User: The target is N-acetylneuraminate lyase from Streptococcus.

Target sequence: MLKNPRVIGVKNSSMPVQDIQTFVSLGGEDHIVFNGPDEQFLGGRLMGARAGIGGTYGAMPELFLKLNQLIADKDLETARELQYAINAIIGKLTSAHGNMYGVIKEVLKINEGLTIGSVRSPLTPVTEEDRPVVEAAAALIRETKERFL

Starting minibinder sequence: GYYVEARLDPDGNRAIWFYLKDKETGQVVDQFVAIFDAPVNVSNVRSTIDEDDRVVTIELDVDGDRVELRLRFNS

Modelled complex:
């Protein structure tokens, strides 16, 4: 992982906050460590990750940008509340039967008017069974933006 | 096959959108977003796709540092 001190590749869920702290400690200087798991963005940032990467960011990038602003402002109580709200959104998104990227595209269609093609085969398509979850996730994102932005 | 299109967020340069696109149709089949703690300069973006393992490797310069991201995609 840190054989190239400028590069951190991360699988989602495979690099807990402890590993981030270890990589930052070993690299120490101008290394850019990325937080992988979307649900631990605050924790990763506090342990020294200077960036995060994730798929769910695409459904709500403004919330993650706001989270970075709150961290920079040292408003950690609000940052924690926002991370909890983000995690609730992620939980809703992941409860769908369809593929996550397909769910995110449907959410963006509802909230932003974006029309991106359906999830391609062989991924599990989003169907009408997922409509309530898609709508609930879209609403929760809008409500969370109203609370924190 | 597939390729990666990278787009730096024009408002503040704090986010990079990576679109995994089908070479034949141009259709986006997956996306990833990187979000940074400060504005960044990005250059020299390269990608390698392992379709069997469904892994995209993205290499880029971020503020002069070479970064490698390995991401599983769901196409």

Every structure and outcome here is predicted, and none comes from measurement.

What does the first step, Val33→Met with Asp65→Ile in the binder, do?

Model: The pair is computed to be favorable and enters the working design. On the binder's third strand, Met33 keeps valine's backbone hydrogen bond to target Gly54 and its contact with target Tyr57, while the longer side chain also reaches target Pro61. On the sixth strand, Ile65 rests against target Asp30 and Ile32, which aspartate only grazed. Added nonpolar contact probably helps, though either mutation could be responsible.

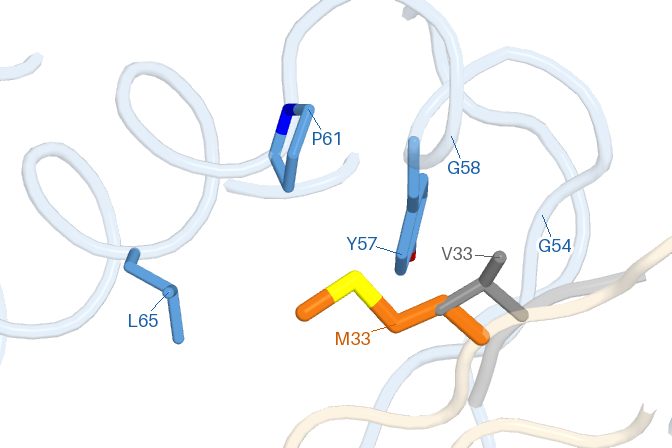
Val33→Met, with the old side chain gray, the new one orange, and target residues including Gly54, Tyr57 and Pro61 blue. Throughout, dashed lines are the polar contacts of just the one model drawn; the text follows the consensus of the predictions, so the two can differ.

User: What about Ile35→Tyr, Glu68→Trp, Leu71→Phe and Ser75→Arg?

Model: This step is computed to be strongly unfavorable, so the working design stands. The variant has no reliably predicted placement on the target. Previously, binder Ile35 nestled against target Tyr57, Phe64, Leu65 and Asn68, and binder Leu71 met target Ile53. Larger rings may not fit there, but the four mutations cannot be separated.

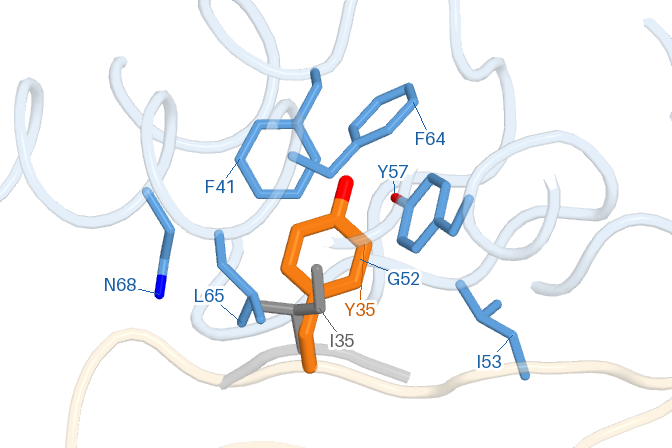
Ile35→Tyr, with the variant laid onto the earlier pose, beside target Tyr57, Phe64, Leu65 and Asn68.

User: And Phe18→Trp with Arg72→Asp?

Model: Together they are computed to be unfavorable and are dropped. Either ring at binder position 18 meets target Ile53, and neither residue at 72 holds a lasting contact. However, binder Trp17 loses target Gly58 and Pro61, suggesting that the bigger ring may disturb its neighbor on the second strand.

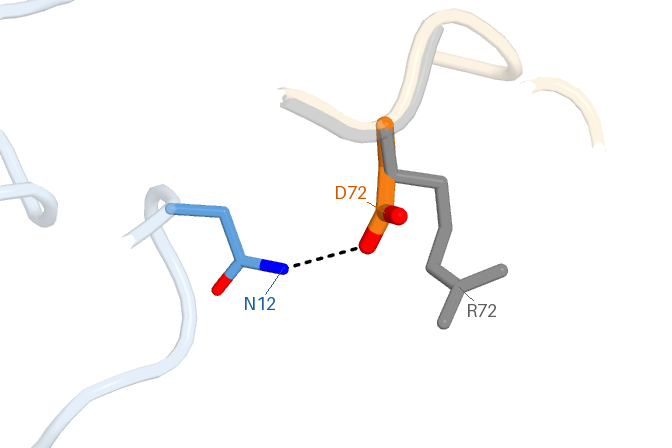
Arg72→Asp near target Asn12, with the old binder laid onto the new pose.

User: How do Val28→Pro and Ile65→Glu fare?

Model: They are computed to be about neutral, leaving the working design unchanged. The binder's loop residue Pro28 picks up target Tyr101. Glu65 hydrogen bonds to target Asn12, His31 and the Ile32 backbone, while binder Val67 loses its contact with that isoleucine. The gains may simply offset this loss and the cost of taking glutamate out of water.

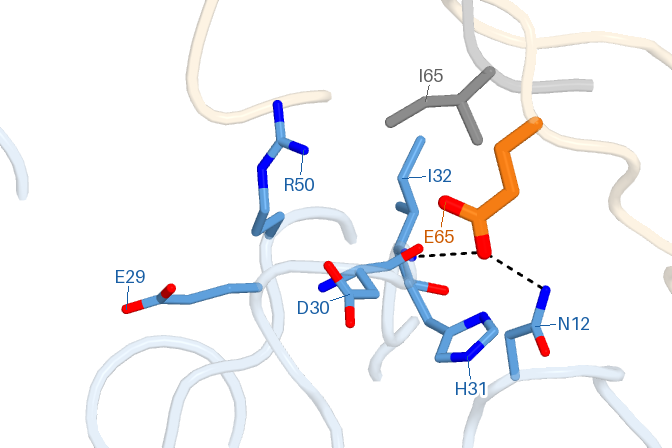
Ile65→Glu with target Asn12, His31 and Ile32.

User: What happens with Phe32→Leu and Val67→Arg?

Model: That combination is computed to be unfavorable and is set aside. Binder Leu32 keeps target Ile53 and adds Gly54, but binder Arg67 leaves valine's place against target Ile32 and Phe34 for Ile8. The binder shifts, and its Val62 and Ile65 also lose target Ile32. A long, charged side chain plausibly suits this nonpolar patch poorly.

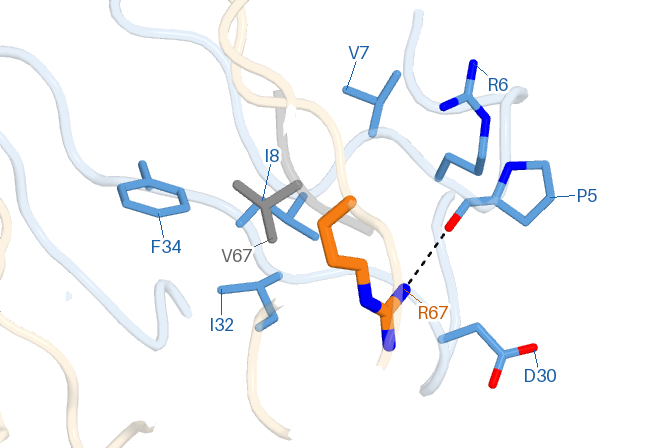
Val67→Arg with target Ile8, Ile32 and Phe34.

User: What about Met33→Phe with Asp63→Ser?

Model: The result is computed to be strongly unfavorable, and neither is kept. Phe33 retains the backbone bond and target Tyr57 but gives up target Pro61. Nearby, binder Ala34 loses target Ile53, and binder Ile35 loses target Asn68. Since loop position 63 has no stable contact either way, the likelier cause is a rigid ring replacing flexible methionine.

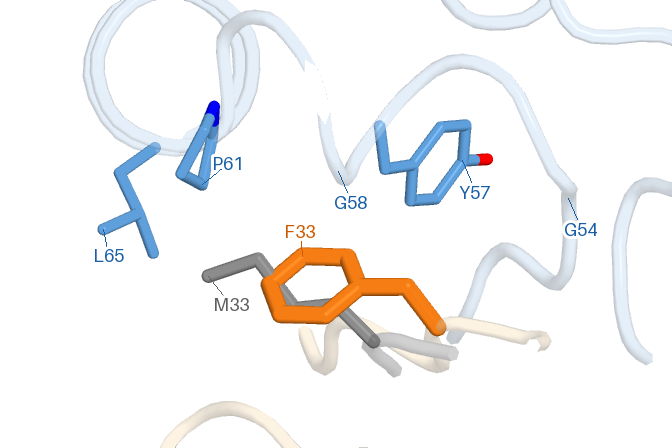
Met33→Phe with target Gly54, Tyr57 and Pro61.

User: And Asp30→Met with Phe32→Tyr?

Model: This step is computed to be favorable, and both mutations join the working design. Where phenylalanine met only target Ile53, binder Tyr32 also covers target Gly54 and Gly55. Glycines leave backbone exposed for a flat ring to lie against, which may explain the gain. Met30 only brushes target Tyr101, as aspartate did, although removing the charge could also matter.

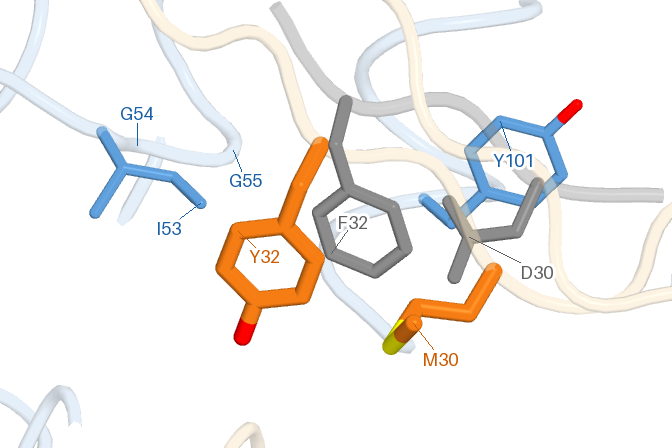
Phe32→Tyr and Asp30→Met with target Ile53, Gly54, Gly55 and Tyr101.

User: What do Asp22→Asn, Phe36→Tyr, Val62→Met and Val67→Glu do?

Model: They are computed to be strongly unfavorable and are discarded. Contacts at binder positions 22 and 36 are unchanged, and Met62 adds target Phe34. Glu67 gives up that ring and hydrogen bonds to target His31 and the Ile32 backbone. Binder Tyr32 and Ile65 lose target Gly55 and Ile32, respectively. Charge at position 67 is again a suspect, without being isolated.

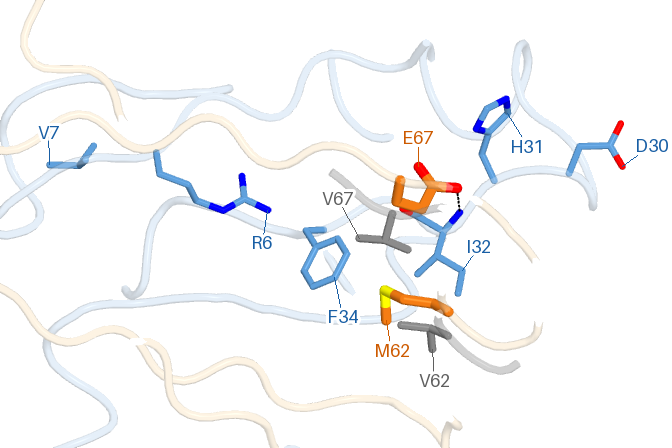
Val67→Glu and Val62→Met with target His31, Ile32 and Phe34.

User: How about Arg66→Pro and Arg72→Ser?

Model: The effect is computed to be roughly neutral, so both arginines stay. Proline loosens the contact with target Arg6, position 72 still has no regular partner, and binder Arg54 gains target Pro122. Neither replaced side chain seems essential.

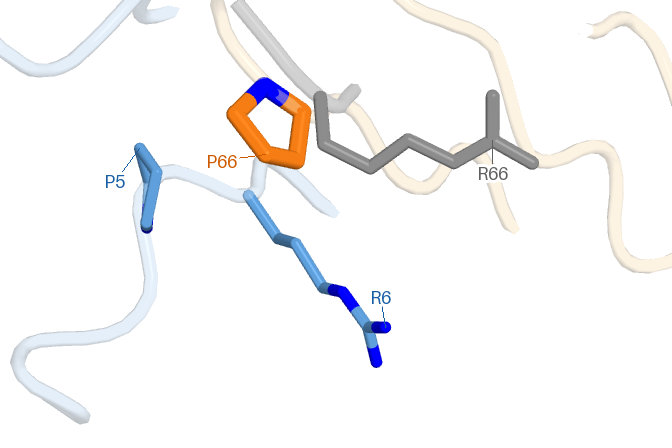
Arg66→Pro with target Pro5 and Arg6.

User: What comes of Val29→Phe, Met33→Leu, Asp37→Gln and Glu68→Val?

Model: This set is computed to be unfavorable and is not adopted. Gln37 keeps the backbone bond to target Arg50 and adds a hydrogen bond to target Arg45, but forfeits aspartate's salt bridge with Arg50. Leu33 misses target Leu65, which methionine reaches in the working design. Val68 only skims target Val7, and binder Tyr32 loses target Gly54. These losses apparently outweigh gains such as Phe29 settling against target Leu123.

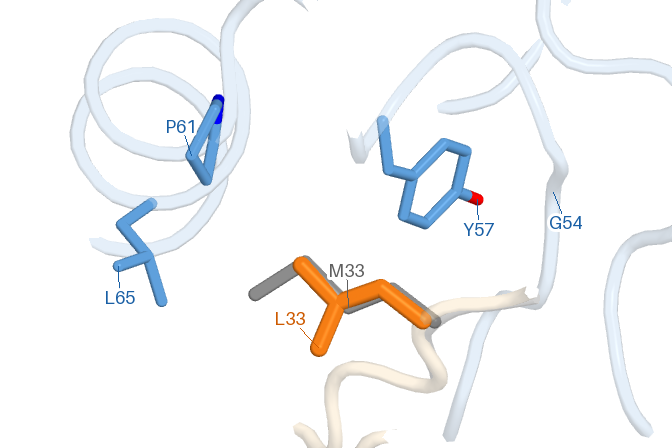
Met33→Leu with target Tyr57, Pro61 and Leu65.

User: And Phe18→Leu with Arg66→Pro?

Model: The pair is computed to be about neutral, and the working design stays. The smaller Leu18 hardly reaches target Ile53, while Pro66 trades contact with target Arg6 for a backbone hydrogen bond to target Asn4. A ring at binder position 18 appears dispensable.

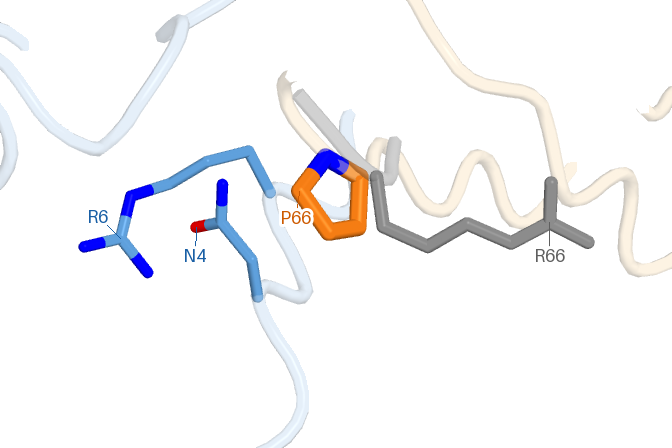
Arg66→Pro with target Asn4 and Arg6.

User: What about Phe18→Ser with Glu68→Trp?

Model: These are computed to be strongly unfavorable and are left behind. Ser18 lets go of target Ile53, Trp68 meets target Pro5 instead of Val7, and binder Ile35 loses target Phe64 and Asn68. Position 18 may need some nonpolar bulk, or tryptophan at 68 may be disruptive, as it also appears in the second step.

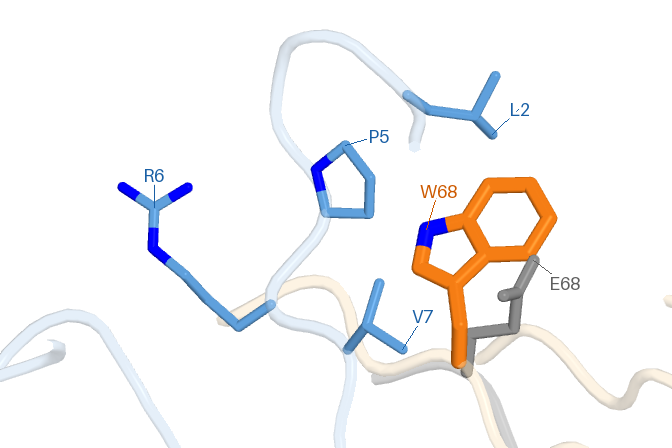
Glu68→Trp with target Pro5, Arg6 and Val7.

User: How do Gln31→Ile, Ile35→Tyr, Phe36→Tyr and Arg66→Trp fare?

Model: The step is computed to be strongly unfavorable, and nothing carries forward. No trustworthy arrangement of the complex emerges, so new contacts cannot be read. In the working design, Gln31 meets target Tyr101, Phe36 meets target Phe34 and Ala51, and Arg66 meets target Arg6. Both variants that cannot be placed share Ile35→Tyr, which suggests crowding around target Phe64 and Leu65.

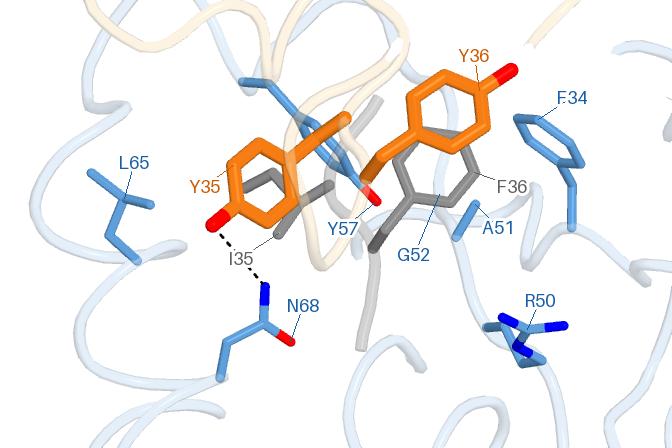
Ile35→Tyr and Phe36→Tyr with target Phe34, Ala51, Tyr57 and Leu65.

User: What of Phe18→Leu, Asn41→Thr, Arg66→Pro and Ser75→Asn?

Model: Their combined effect is computed to be about neutral, and none is retained. Leu18 again eases off target Ile53, which binder Leu69 now touches, perhaps compensating. Pro66 makes a backbone hydrogen bond to target Arg6, and loop position 41 remains unengaged. Asn75 exchanges serine's firmer contact with target Leu123 for glancing ones with target Asn99, Leu123 and Thr124.

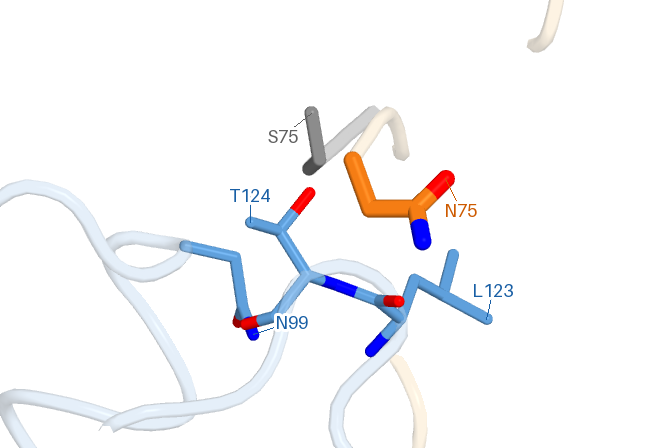
Ser75→Asn with target Asn99, Leu123 and Thr124.

User: And Asp22→Glu, Met30→Ile, Ile35→Phe and Arg70→Leu?

Model: This group is computed to be strongly unfavorable and is dropped. Phe35 keeps the backbone bond to target Gly52 but loses target Asn68, and binder Trp17 and Met33 both come off target Pro61. Only faint contacts change at positions 22 and 30, while Leu70 gains target Val7. As with tyrosine, a ring at 35 may wedge the binder away from the target's helical surface.

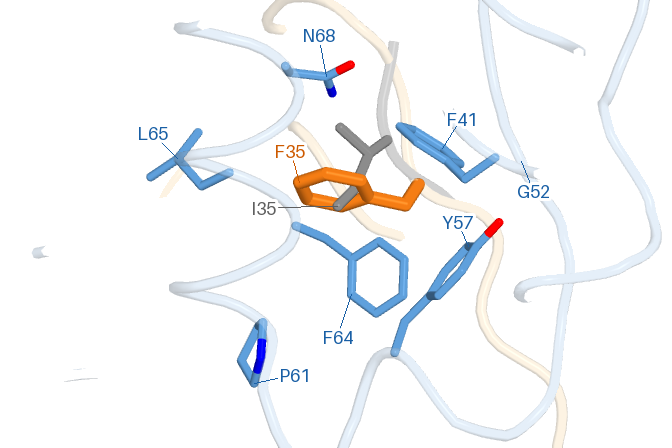
Ile35→Phe with target Tyr57, Pro61, Phe64 and Asn68.

User: What do Thr25→Tyr and Ile65→Thr do?

Model: They are computed to be essentially neutral, so the working design holds. Loop position 25 has no persistent contact before or after. Thr65 keeps target Ile32 and swaps target Asp30 for Arg6. Together with the glutamate result, this suggests that position 65 tolerates polar side chains that still reach target Ile32.

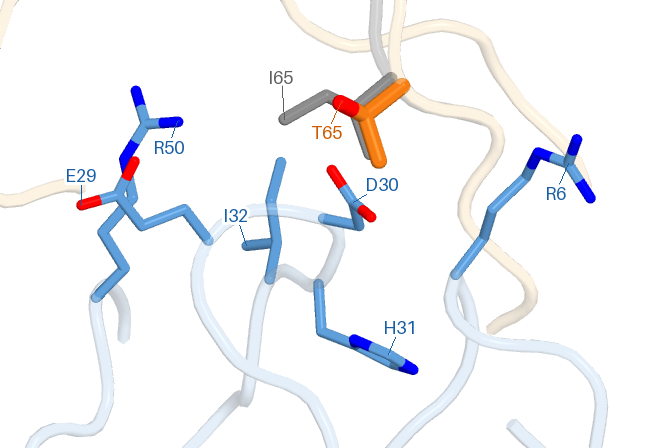
Ile65→Thr with target Arg6, Asp30 and Ile32.

User: How about Arg14→Ile, Ala38→Arg, Arg70→Glu and Ser75→Asn?

Model: The combination is computed to be favorable and becomes the working design. The contacts do not explain why. Ile14 grazes target Leu65 and Asn68, and Glu70 grazes target Val10 and Lys11, each replacing a similarly peripheral arginine. Asn75 loosens the contact with target Leu123. Arg38, where alanine had no partner, even brings a like charge near target Arg50.

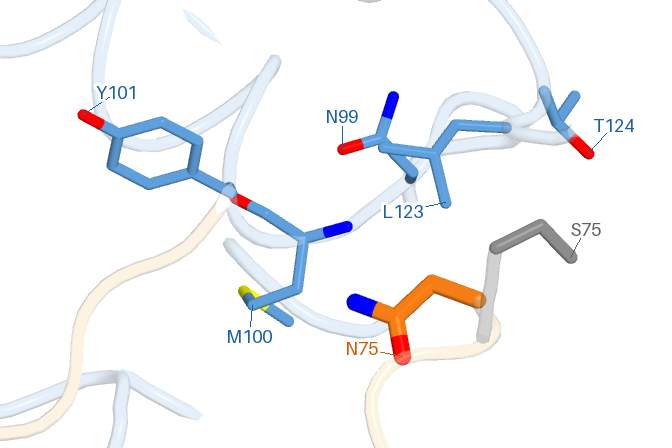
Ser75→Asn with target Asn99, Met100, Leu123 and Thr124.

User: Which design is best overall?

Model: This latest working design, which is computed to be far more favorable than the start. It carries Arg14→Ile, Asp30→Met, Phe32→Tyr, Val33→Met, Ala38→Arg, Asp65→Ile, Arg70→Glu and Ser75→Asn, and its interface is predicted with confidence.

Final sequence: GYYVEARLDPDGNIAIWFYLKDKETGQVVMQYMAIFDRPVNVSNVRSTIDEDDRVVTIELDVDGIRVELELRFNN

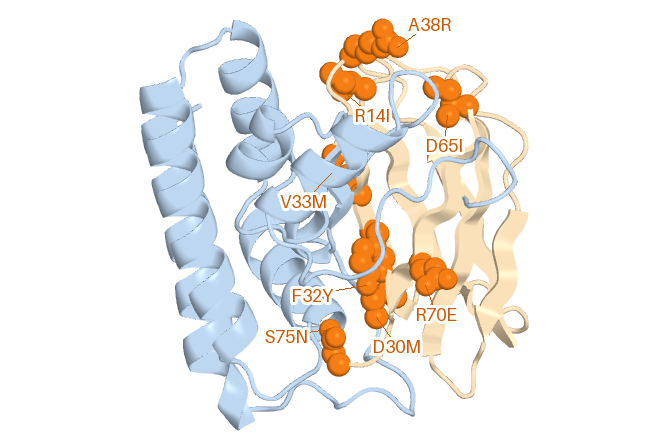
The whole final complex, with the target pale blue, the binder pale orange, and side chains that differ from the start as orange spheres.

User: What does this target want from a binder?

Model: The predictions favor a strand and adjoining loop that pair with the target's backbone, joining binder positions 33, 35 and 37 to target Gly54, Gly52 and Arg50. Along this stretch they favor tyrosine at 32 over target Ile53 and the following glycines, flexible methionine at 33 reaching target Pro61, and compact isoleucine at 35 against target Tyr57, Phe64 and Leu65. Phenylalanine at 36 covers target Phe34, and aspartate at 37 pairs with the charge of target Arg50.

Nonpolar side chains support this core: binder Trp17 against target Pro61, binder Phe18 and Leu71 against target Ile53, and binder Val62, Val67 and Leu69 on the patch formed by target Ile32 and Phe34. Binder positions 65 and 66 appear more forgiving.

The predictions argue against rings at binder positions 33 and 35, charge at 67, tryptophan at 68, and serine or tryptophan at 18. Because every step combines mutations, these preferences are inferences, best supported where they recur, as at 35 and 67.